# A minibinder against a Heyndrickxia ginsengihumi esterase/lipase

The starting design is a 68-residue minibinder that pairs its first strand with a strand of the target and lays a helix alongside. The target is an esterase/lipase family protein from Heyndrickxia ginsengihumi, possibly a single domain of it.

Target: MFLEEGVTIKVILIHGFNKTSKDMWTLENNLKQFGYECFSPDFELTYKEIEHSTAVLEEILEEMDTFHLKTDEKVHLIGHSTGGLVIRKLIANSKYVHKIGRLF

Starting design: SNLAAFFVADDDGLVEYEAELDDDRRVTVYRVDDDGDRTVVFAYPTDLDSYDDILDEAVLELLKRKRQ

Modelled complex:
């Protein structure tokens, strides 16, 4: 965290079809070395409709906004393959879209 | 296949990218628009052979360049 210089950028990593959060761990570790704070949740992309994973992501954003984000703090989303479709669906419908990097 | 797709949502909005490794060990990163047309964003040399590893590398290279 950039306590003296600002807020550490938070990133949510969304894995793809037939994958888990474990498949994001190498990227997560590399991003942490560059000063990012990363979260790599598990999504049920193989056997559930994309709307289920979109709802999970929105719940994560709601929790972050309530308990972990400062007023002007933003979060970035990075999705591999099908994980990108989760992001697309969320952005089309979520009230939290303004928390995704828009005020830099 | 020979492509690694990823999406980044940040203050530039949601952008789809593709990373493609060529025979000269260069990765080209493209922005992909809604029609599927690709525009080169940057390219870089790599020692990696796996598209899972190249996907992670391309994300890191993109983020480094966006922070500049």
């Amino acid at each position: 965290m950039f306590l003296e210089e600002g807020v550490t950028i938070k990133v949510i990593l969304i894995h793809g079809f037939n994958k888990t959060s474990k498949d994001m761990w190498t990227l997560e570790n590399n991003l942490k070395q560059f000063g990012y704070e990363c979260f790599s949740p598990d999504f049920e992309l193989t056997y559930k409709e994309i709307e289920h994973s979109t709802a999970v992501l929105e719940e994560i954003l709601e929790e972050m906004d309530t308990f972990h984000l400062k007023t002007d703090e933003k979060v970035h989303l990075i999705g591999h393959s099908t994980g990108g479709l989760v992001i697309r669906k969320l952005i089309a419908n979520s009230k939290y879209v303004h928390k995704i990097g828009r005020l830099f | 296949s020979n492509l690694a797709a990823f999406f980044v949502a940040d203050d530039d909005g949601l952008v789809e990218y593709e990373a493609e490794l060529d025979d000269d060990r260069r990765v080209t990163v493209y922005r992909v628009d809604d029609d599927g047309d690709r525009t080169v964003v940057f390219a870089y040399p790599t020692d990696l052979d796996s598209y899972d590893d190249i996907l992670d590398e391309a994300v890191l290279e993109l983020l480094k360049r966006k922070r500049q």

Binder Ala5, Phe7 and Ala9 form backbone hydrogen bonds with target Ser81, Gly79 and Leu77. The binder's helix runs from target Lys19 past Leu27 to Phe34 and Tyr36. All structures and binding effects here are computed estimates that experiments would have to confirm.

Every swap is in the binder, and each variant is compared with the parent sequence, the best design so far.

## The paired strand

What does A9L+L21A+L55V do? Ala9 rests on target Leu77, Leu55 on target His80, and Leu21 has no lasting contact.

Prediction: The variant is advantageous in silico and becomes the parent sequence. Leu9 additionally reaches target Ile87, Ile91 and Phe104, while Val55 stays on His80. Filling that hydrophobic pocket probably helps, though no swap is tested alone.

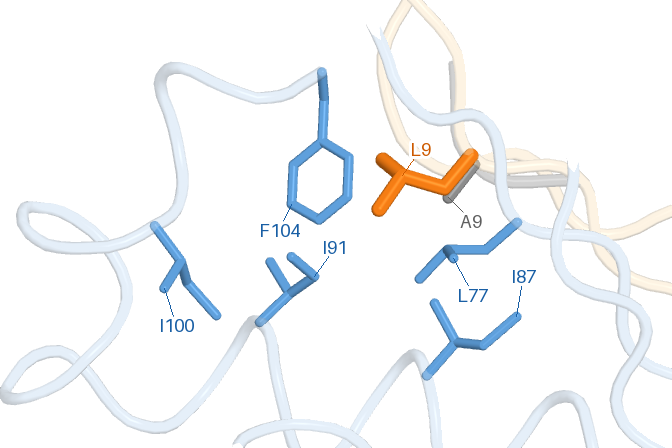
A9L beside target Leu77, Ile87, Ile91 and Phe104, with the old side chain gray, the new one orange and target residues blue. Each close-up shows one of several predicted models, with close polar atoms joined by dashes; some don't hold up in repeat predictions, and the text doesn't count them.

How about F6M+D11V? Phe6 lies against target His80, and Asp11 grazes target His76 and Phe104.

Prediction: A much weaker binder is expected. Val11 meets Phe104, but Met6 leaves His80, the pose shifts and the strand's backbone bonds break. Lost pairing likely outweighs the new contact.

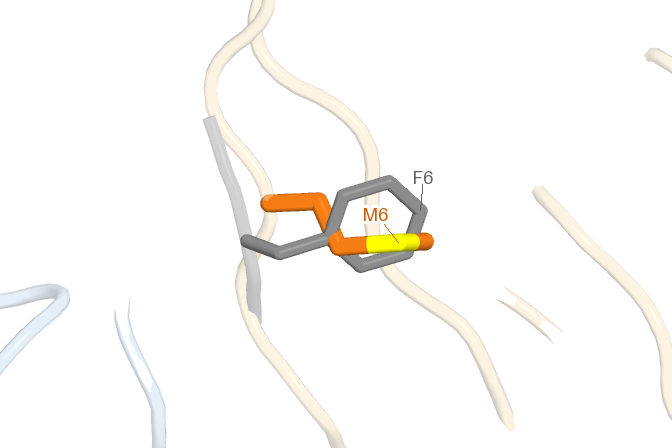
F6M, with the old binder overlaid on the new pose and no target residue near enough to draw.

## Along the helix

What follows from L63Y+R67Q? Both old residues touch target Tyr36, and Arg67 hydrogen-bonds to the backbone of target Phe34.

Prediction: This pair outperforms in silico and is carried forward. Gln67 keeps the backbone bond. Tyr63 nestles among target Leu31, Tyr36, His76 and Ile78 and hydrogen-bonds to His76, suggesting a site suited to a ring with a polar tip.

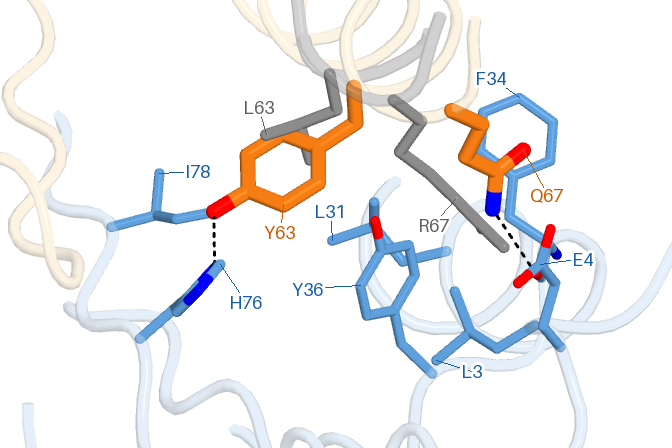
L63Y+R67Q with target Leu31, Phe34, Tyr36, His76 and Ile78.

Does A5P+V59I change anything? Ala5 pairs with target Ser81, and Val59 contacts target Leu27 and Ile78.

Prediction: The swaps are predicted to be tolerated, without gain, so the parent sequence stays. Ile59 touches the same residues. Pro5 retains the backbone bond, presumably through its carbonyl, since proline has no amide hydrogen.

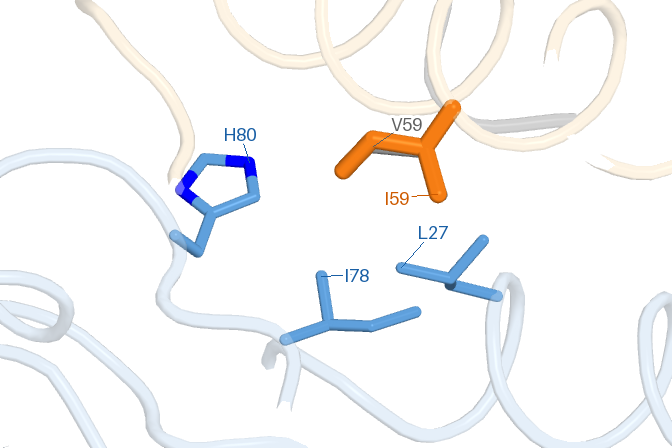
V59I with target Leu27, Ile78 and His80.

## The strands and their surroundings

And A5P+E16R, where Ala5 bonds to target Ser81 and Glu16 forms a salt bridge with target Arg88?

Prediction: Computed binding is about unchanged, and neither swap is kept. Pro5 holds on to Ser81, while Arg16 has no stable partner. The salt bridge appears dispensable.

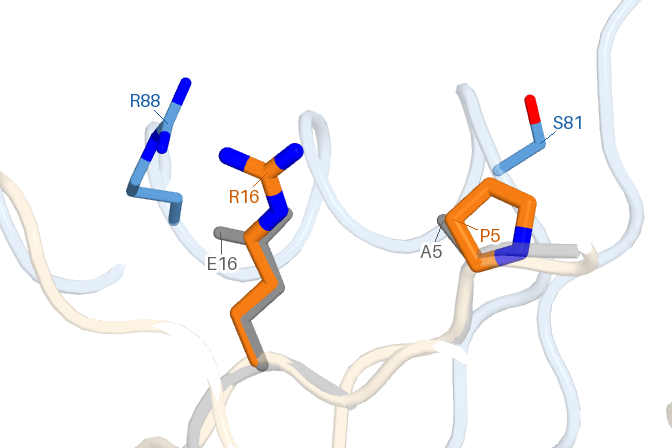
A5P+E16R with target Ser81 and Arg88.

What happens with F7A+E16V? Phe7 pairs with target Gly79 and covers target Gly84, Leu85 and Arg88, the salt-bridge partner of Glu16.

Prediction: The combination is predicted to be severely damaging. The pose moves, Ala7 pairs with target Leu77 instead, and Val16 only brushes the target. Since losing the salt bridge was tolerated before, the missing ring is the likelier cause.

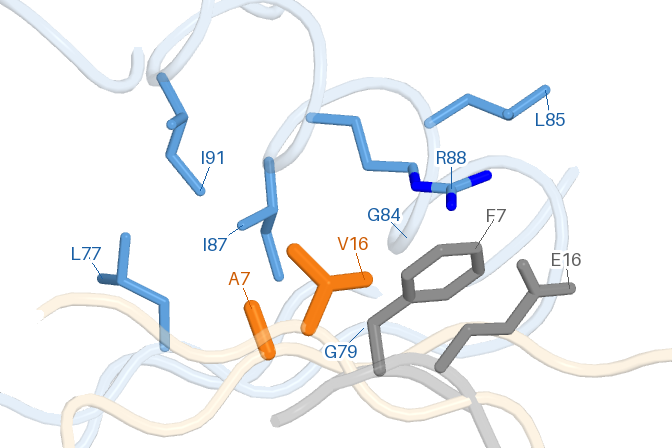
F7A+E16V with target Leu77, Gly79, Gly84, Leu85 and Arg88.

How does F6L+D52E fare? Phe6 touches target His80, and Asp52 forms a salt bridge with target Lys19.

Prediction: It underperforms badly in silico. Glu52 preserves the bridge, but Leu6 moves to target Ile78, and backbone bonds to target Ser81 and Gly79 disappear. Phe6 may help keep the strand aligned.

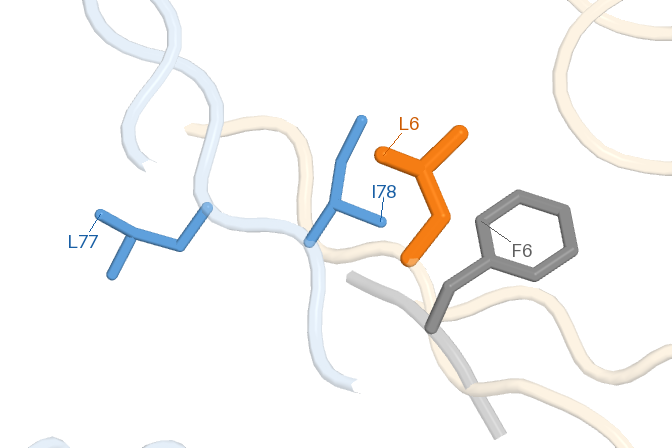
F6L with target Leu77 and Ile78, the old binder overlaid on the new pose.

What of L9E+D10Q? Leu9 pairs with target Leu77 and contacts target Ile87 and Phe104, while Asp10 leans on target His76.

Prediction: Expect a far weaker binder. Both new residues make only glancing contact as the pose shifts and pairing is lost. A charge is probably costly in Leu9's hydrophobic pocket.

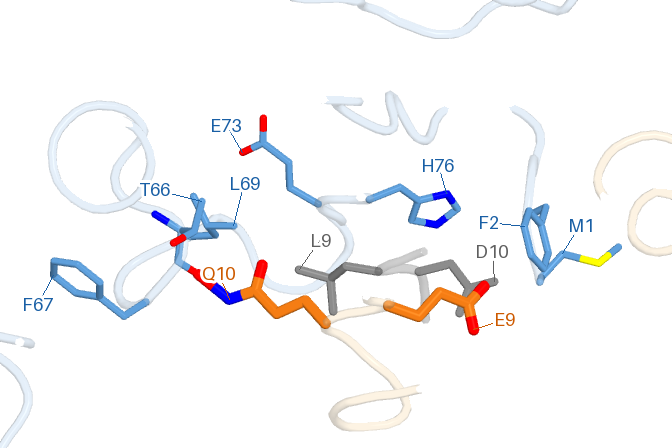
L9E+D10Q with target Glu73 and His76 among others, the old binder overlaid on the new pose.

Where does A5P+F7W+L9A lead? Ala5 bonds to target Ser81, Phe7 covers target Gly84, Leu85 and Arg88, and Leu9 occupies its pocket.

Prediction: Heavy damage is predicted, although these backbone bonds survive. Trp7 lies on Ser81 and Gly84, giving up Leu85 and Arg88, and Ala9 reaches only target Leu77. Pairing apparently needs side-chain packing to support it.

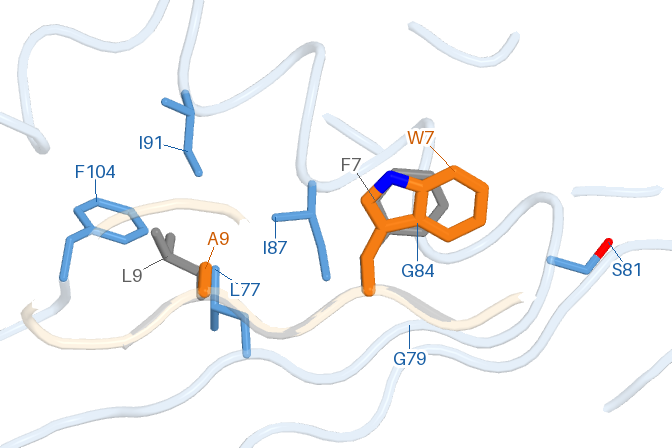
F7W+L9A with target Leu77, Ser81, Gly84, Ile87 and Phe104.

## The strand pocket and target His80

What would L9K+D56L do? Leu9 sits against target Leu77, Ile87 and Phe104; Asp56 touches target Leu27 and hydrogen-bonds to target His80.

Prediction: The variant falls far behind in silico. Lys9 only skims Phe104, and Leu56 keeps Leu27 but cannot make the His80 bond. Either loss could contribute.

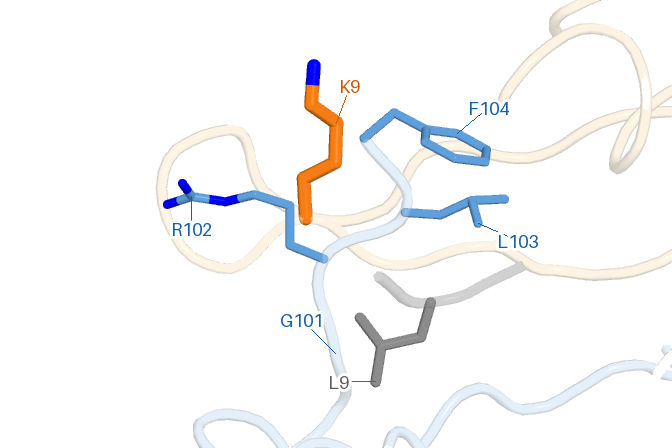
L9K with target Gly101, Arg102, Leu103 and Phe104, the old binder overlaid on the new pose.

And V8A+L9K, given that Val8 rests on target Ile78 and Leu9 on target Leu77, Ile87 and Phe104?

Prediction: This is expected to bind much more weakly. In a shifted pose, Ala8 loses Ile78, and Lys9 touches Phe104 but approaches target Lys74. Repulsion may compound the lost packing.

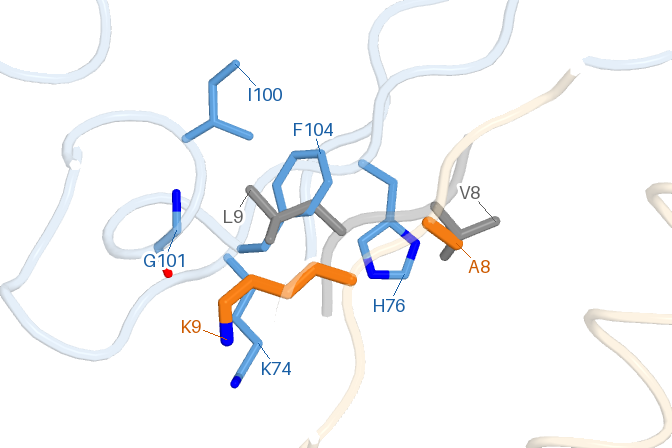
V8A+L9K with target Lys74, His76 and Phe104, the old binder overlaid on the new pose.

What about L9K+V55R, replacing Leu9 in its pocket and Val55 against target His80?

Prediction: It is computed to be highly damaging. No reliable pose emerges, so contacts cannot explain the result, although Lys9 is common to this variant and the previous two.

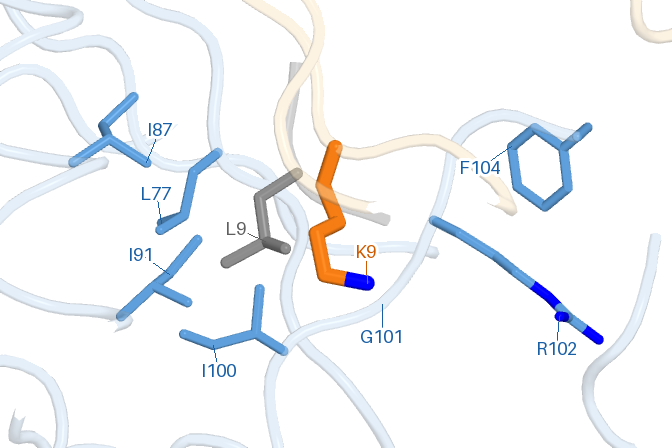
L9K with target Leu77, Ile87, Ile91 and Phe104.

Both Phe6 and Val55 touch target His80, so what does F6Y+V55E bring?

Prediction: A weaker binder is expected. Glu55 hydrogen-bonds to His80, but Tyr6 merely grazes target Gly79, and binder Asp52 and Asp56 lose their bonds to target Lys19 and His80. The new acid may disturb its acidic neighbours.

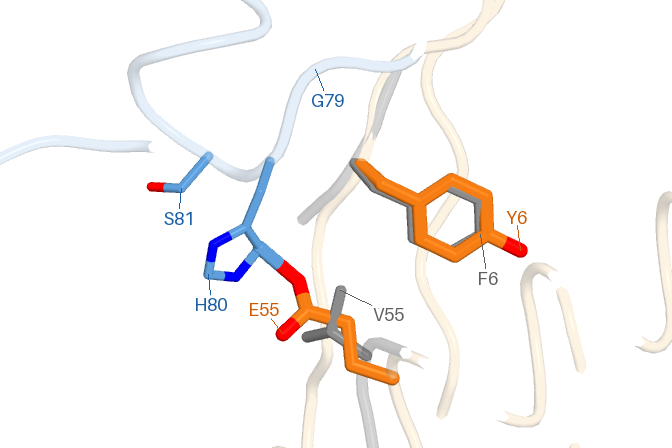
F6Y+V55E with target Gly79, His80 and Ser81.

## The helix and the amino-terminal segment

How does D56Y+K64R compare? Asp56 contacts target Leu27 and bonds to target His80, while Lys64 lies on target Phe34.

Prediction: The pair is predicted to be advantageous and becomes the parent sequence. Tyr56 keeps a His80 hydrogen bond and packs against His80 and target Met24; Arg64 stays on Phe34. Binder Asn2 and Leu3 gain backbone hydrogen bonds to target Ser81 and His80, though Phe6 leaves His80. Tyrosine plausibly helps by adding surface while retaining a polar group.

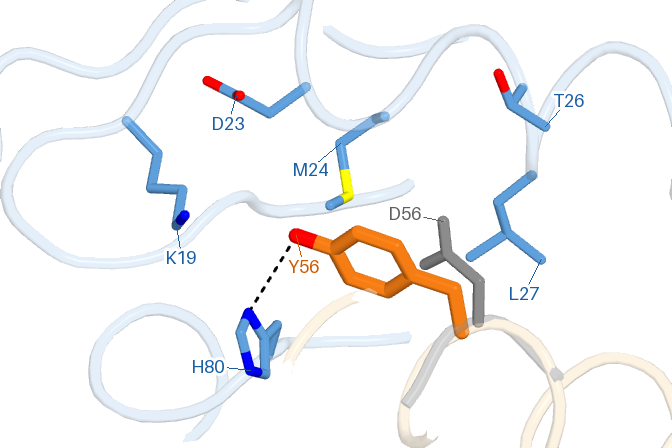
D56Y with target Asp23, Met24, Leu27 and His80.

What comes of V8I+D11N? Val8 contacts target Ile78, and Asp11 hardly reaches target Phe104.

Prediction: It underperforms sharply in silico. The new residues make the same contacts, yet binder Asn2, Leu3 and Tyr56 lose their bonds to target Ser81 and His80. The local contacts do not explain why.

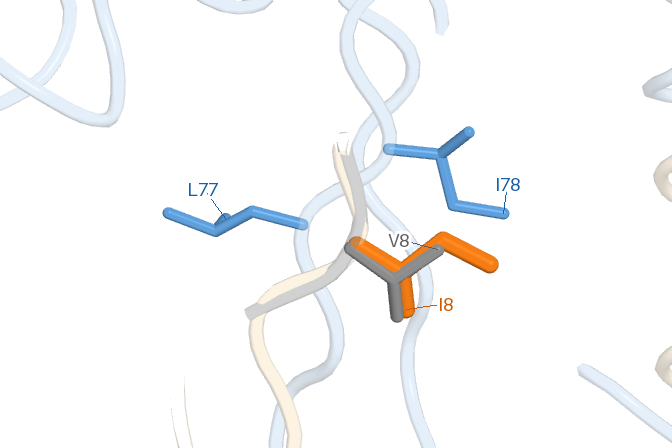
V8I with target Leu77 and Ile78.

And L3I+V59L? Leu3's backbone bonds to target His80, and Val59 touches target Leu27 and Ile78.

Prediction: Much weaker binding is expected. Leu59 retains both contacts, but Ile3 disengages, Tyr56 leaves His80 and Asn2 releases target Ser81. This network seems sensitive to small changes in shape.

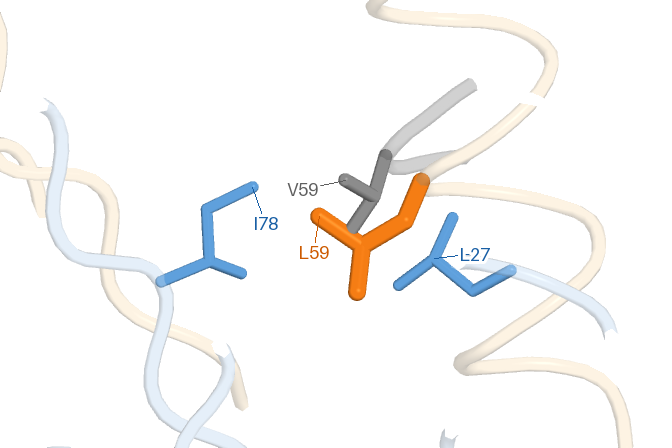
V59L with target Leu27 and Ile78.

What does D10E+Y56E do? Asp10 rests on target His76, and Tyr56 engages target Met24 and His80.

Prediction: The swaps are predicted to be very damaging. Glu10 reaches target Arg102 and Phe104, but Glu56 touches only target Leu27, and the Asn2 and Leu3 bonds vanish. Losing the ring probably loosens the His80 region.

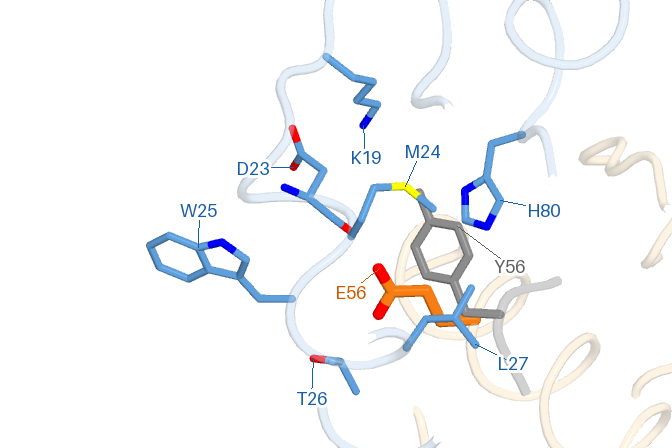
Y56E with target Met24, Leu27 and His80.

How does A5F+L9I turn out? Ala5 pairs with target Ser81, and Leu9 pairs with target Leu77 while reaching target Ile87 and Phe104.

Prediction: The variant greatly underperforms in silico. Both new residues lose their backbone bonds and scarcely touch the target. Phenylalanine's bulk or isoleucine's earlier branching may prevent close pairing.

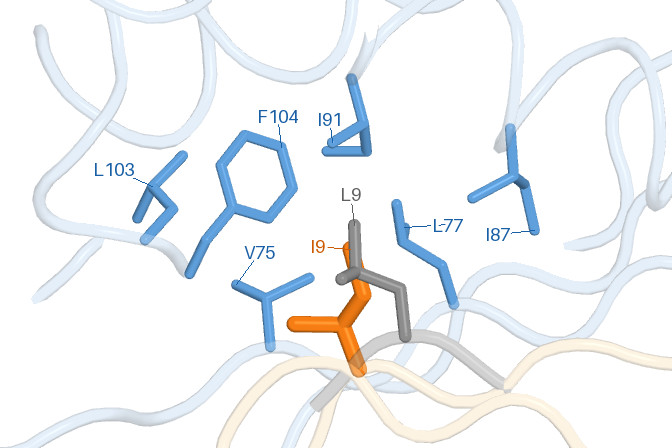
L9I with target Leu77, Ile87, Ile91 and Phe104.

## What this target wants from a binder

The best design carries A9L+L21A+L55V, L63Y+R67Q and D56Y+K64R. Its modelled interface is confident, and it is expected to be a far stronger binder than the start.

Final design: SNLAAFFVLDDDGLVEYEAEADDDRRVTVYRVDDDGDRTVVFAYPTDLDSYDDIVYEAVLELYRRKQQ

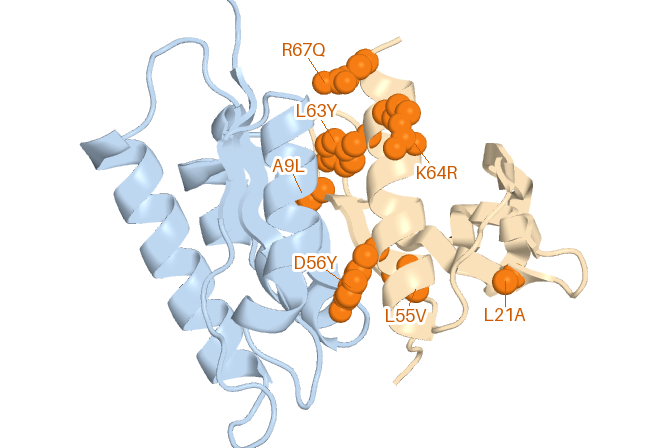
The final complex, with the target pale blue, the binder pale orange and side chains that differ from the start as orange spheres.

The predictions favor a strand paired with target Leu77, Gly79 and Ser81. Along it, they favor binder Ala5 or Pro5, Phe6, Phe7 over target Gly84 and Arg88, Val8 on target Ile78, and Leu9 in the hydrophobic pocket.

On the helix, they favor Tyr56 at target Met24 and His80 and Tyr63 at target His76, each combining packing with a hydrogen bond. Between them, Val59 and Leu60 supply nonpolar contact with target Leu27. The salt bridge from binder Glu16 appears optional.

Because swaps came in groups, these preferences are inferences. The predictions argue against charge at binder positions 9 and 55, replacing the rings at 6, 7 or 56, and any change that unpairs the strand, even when it gains a contact elsewhere.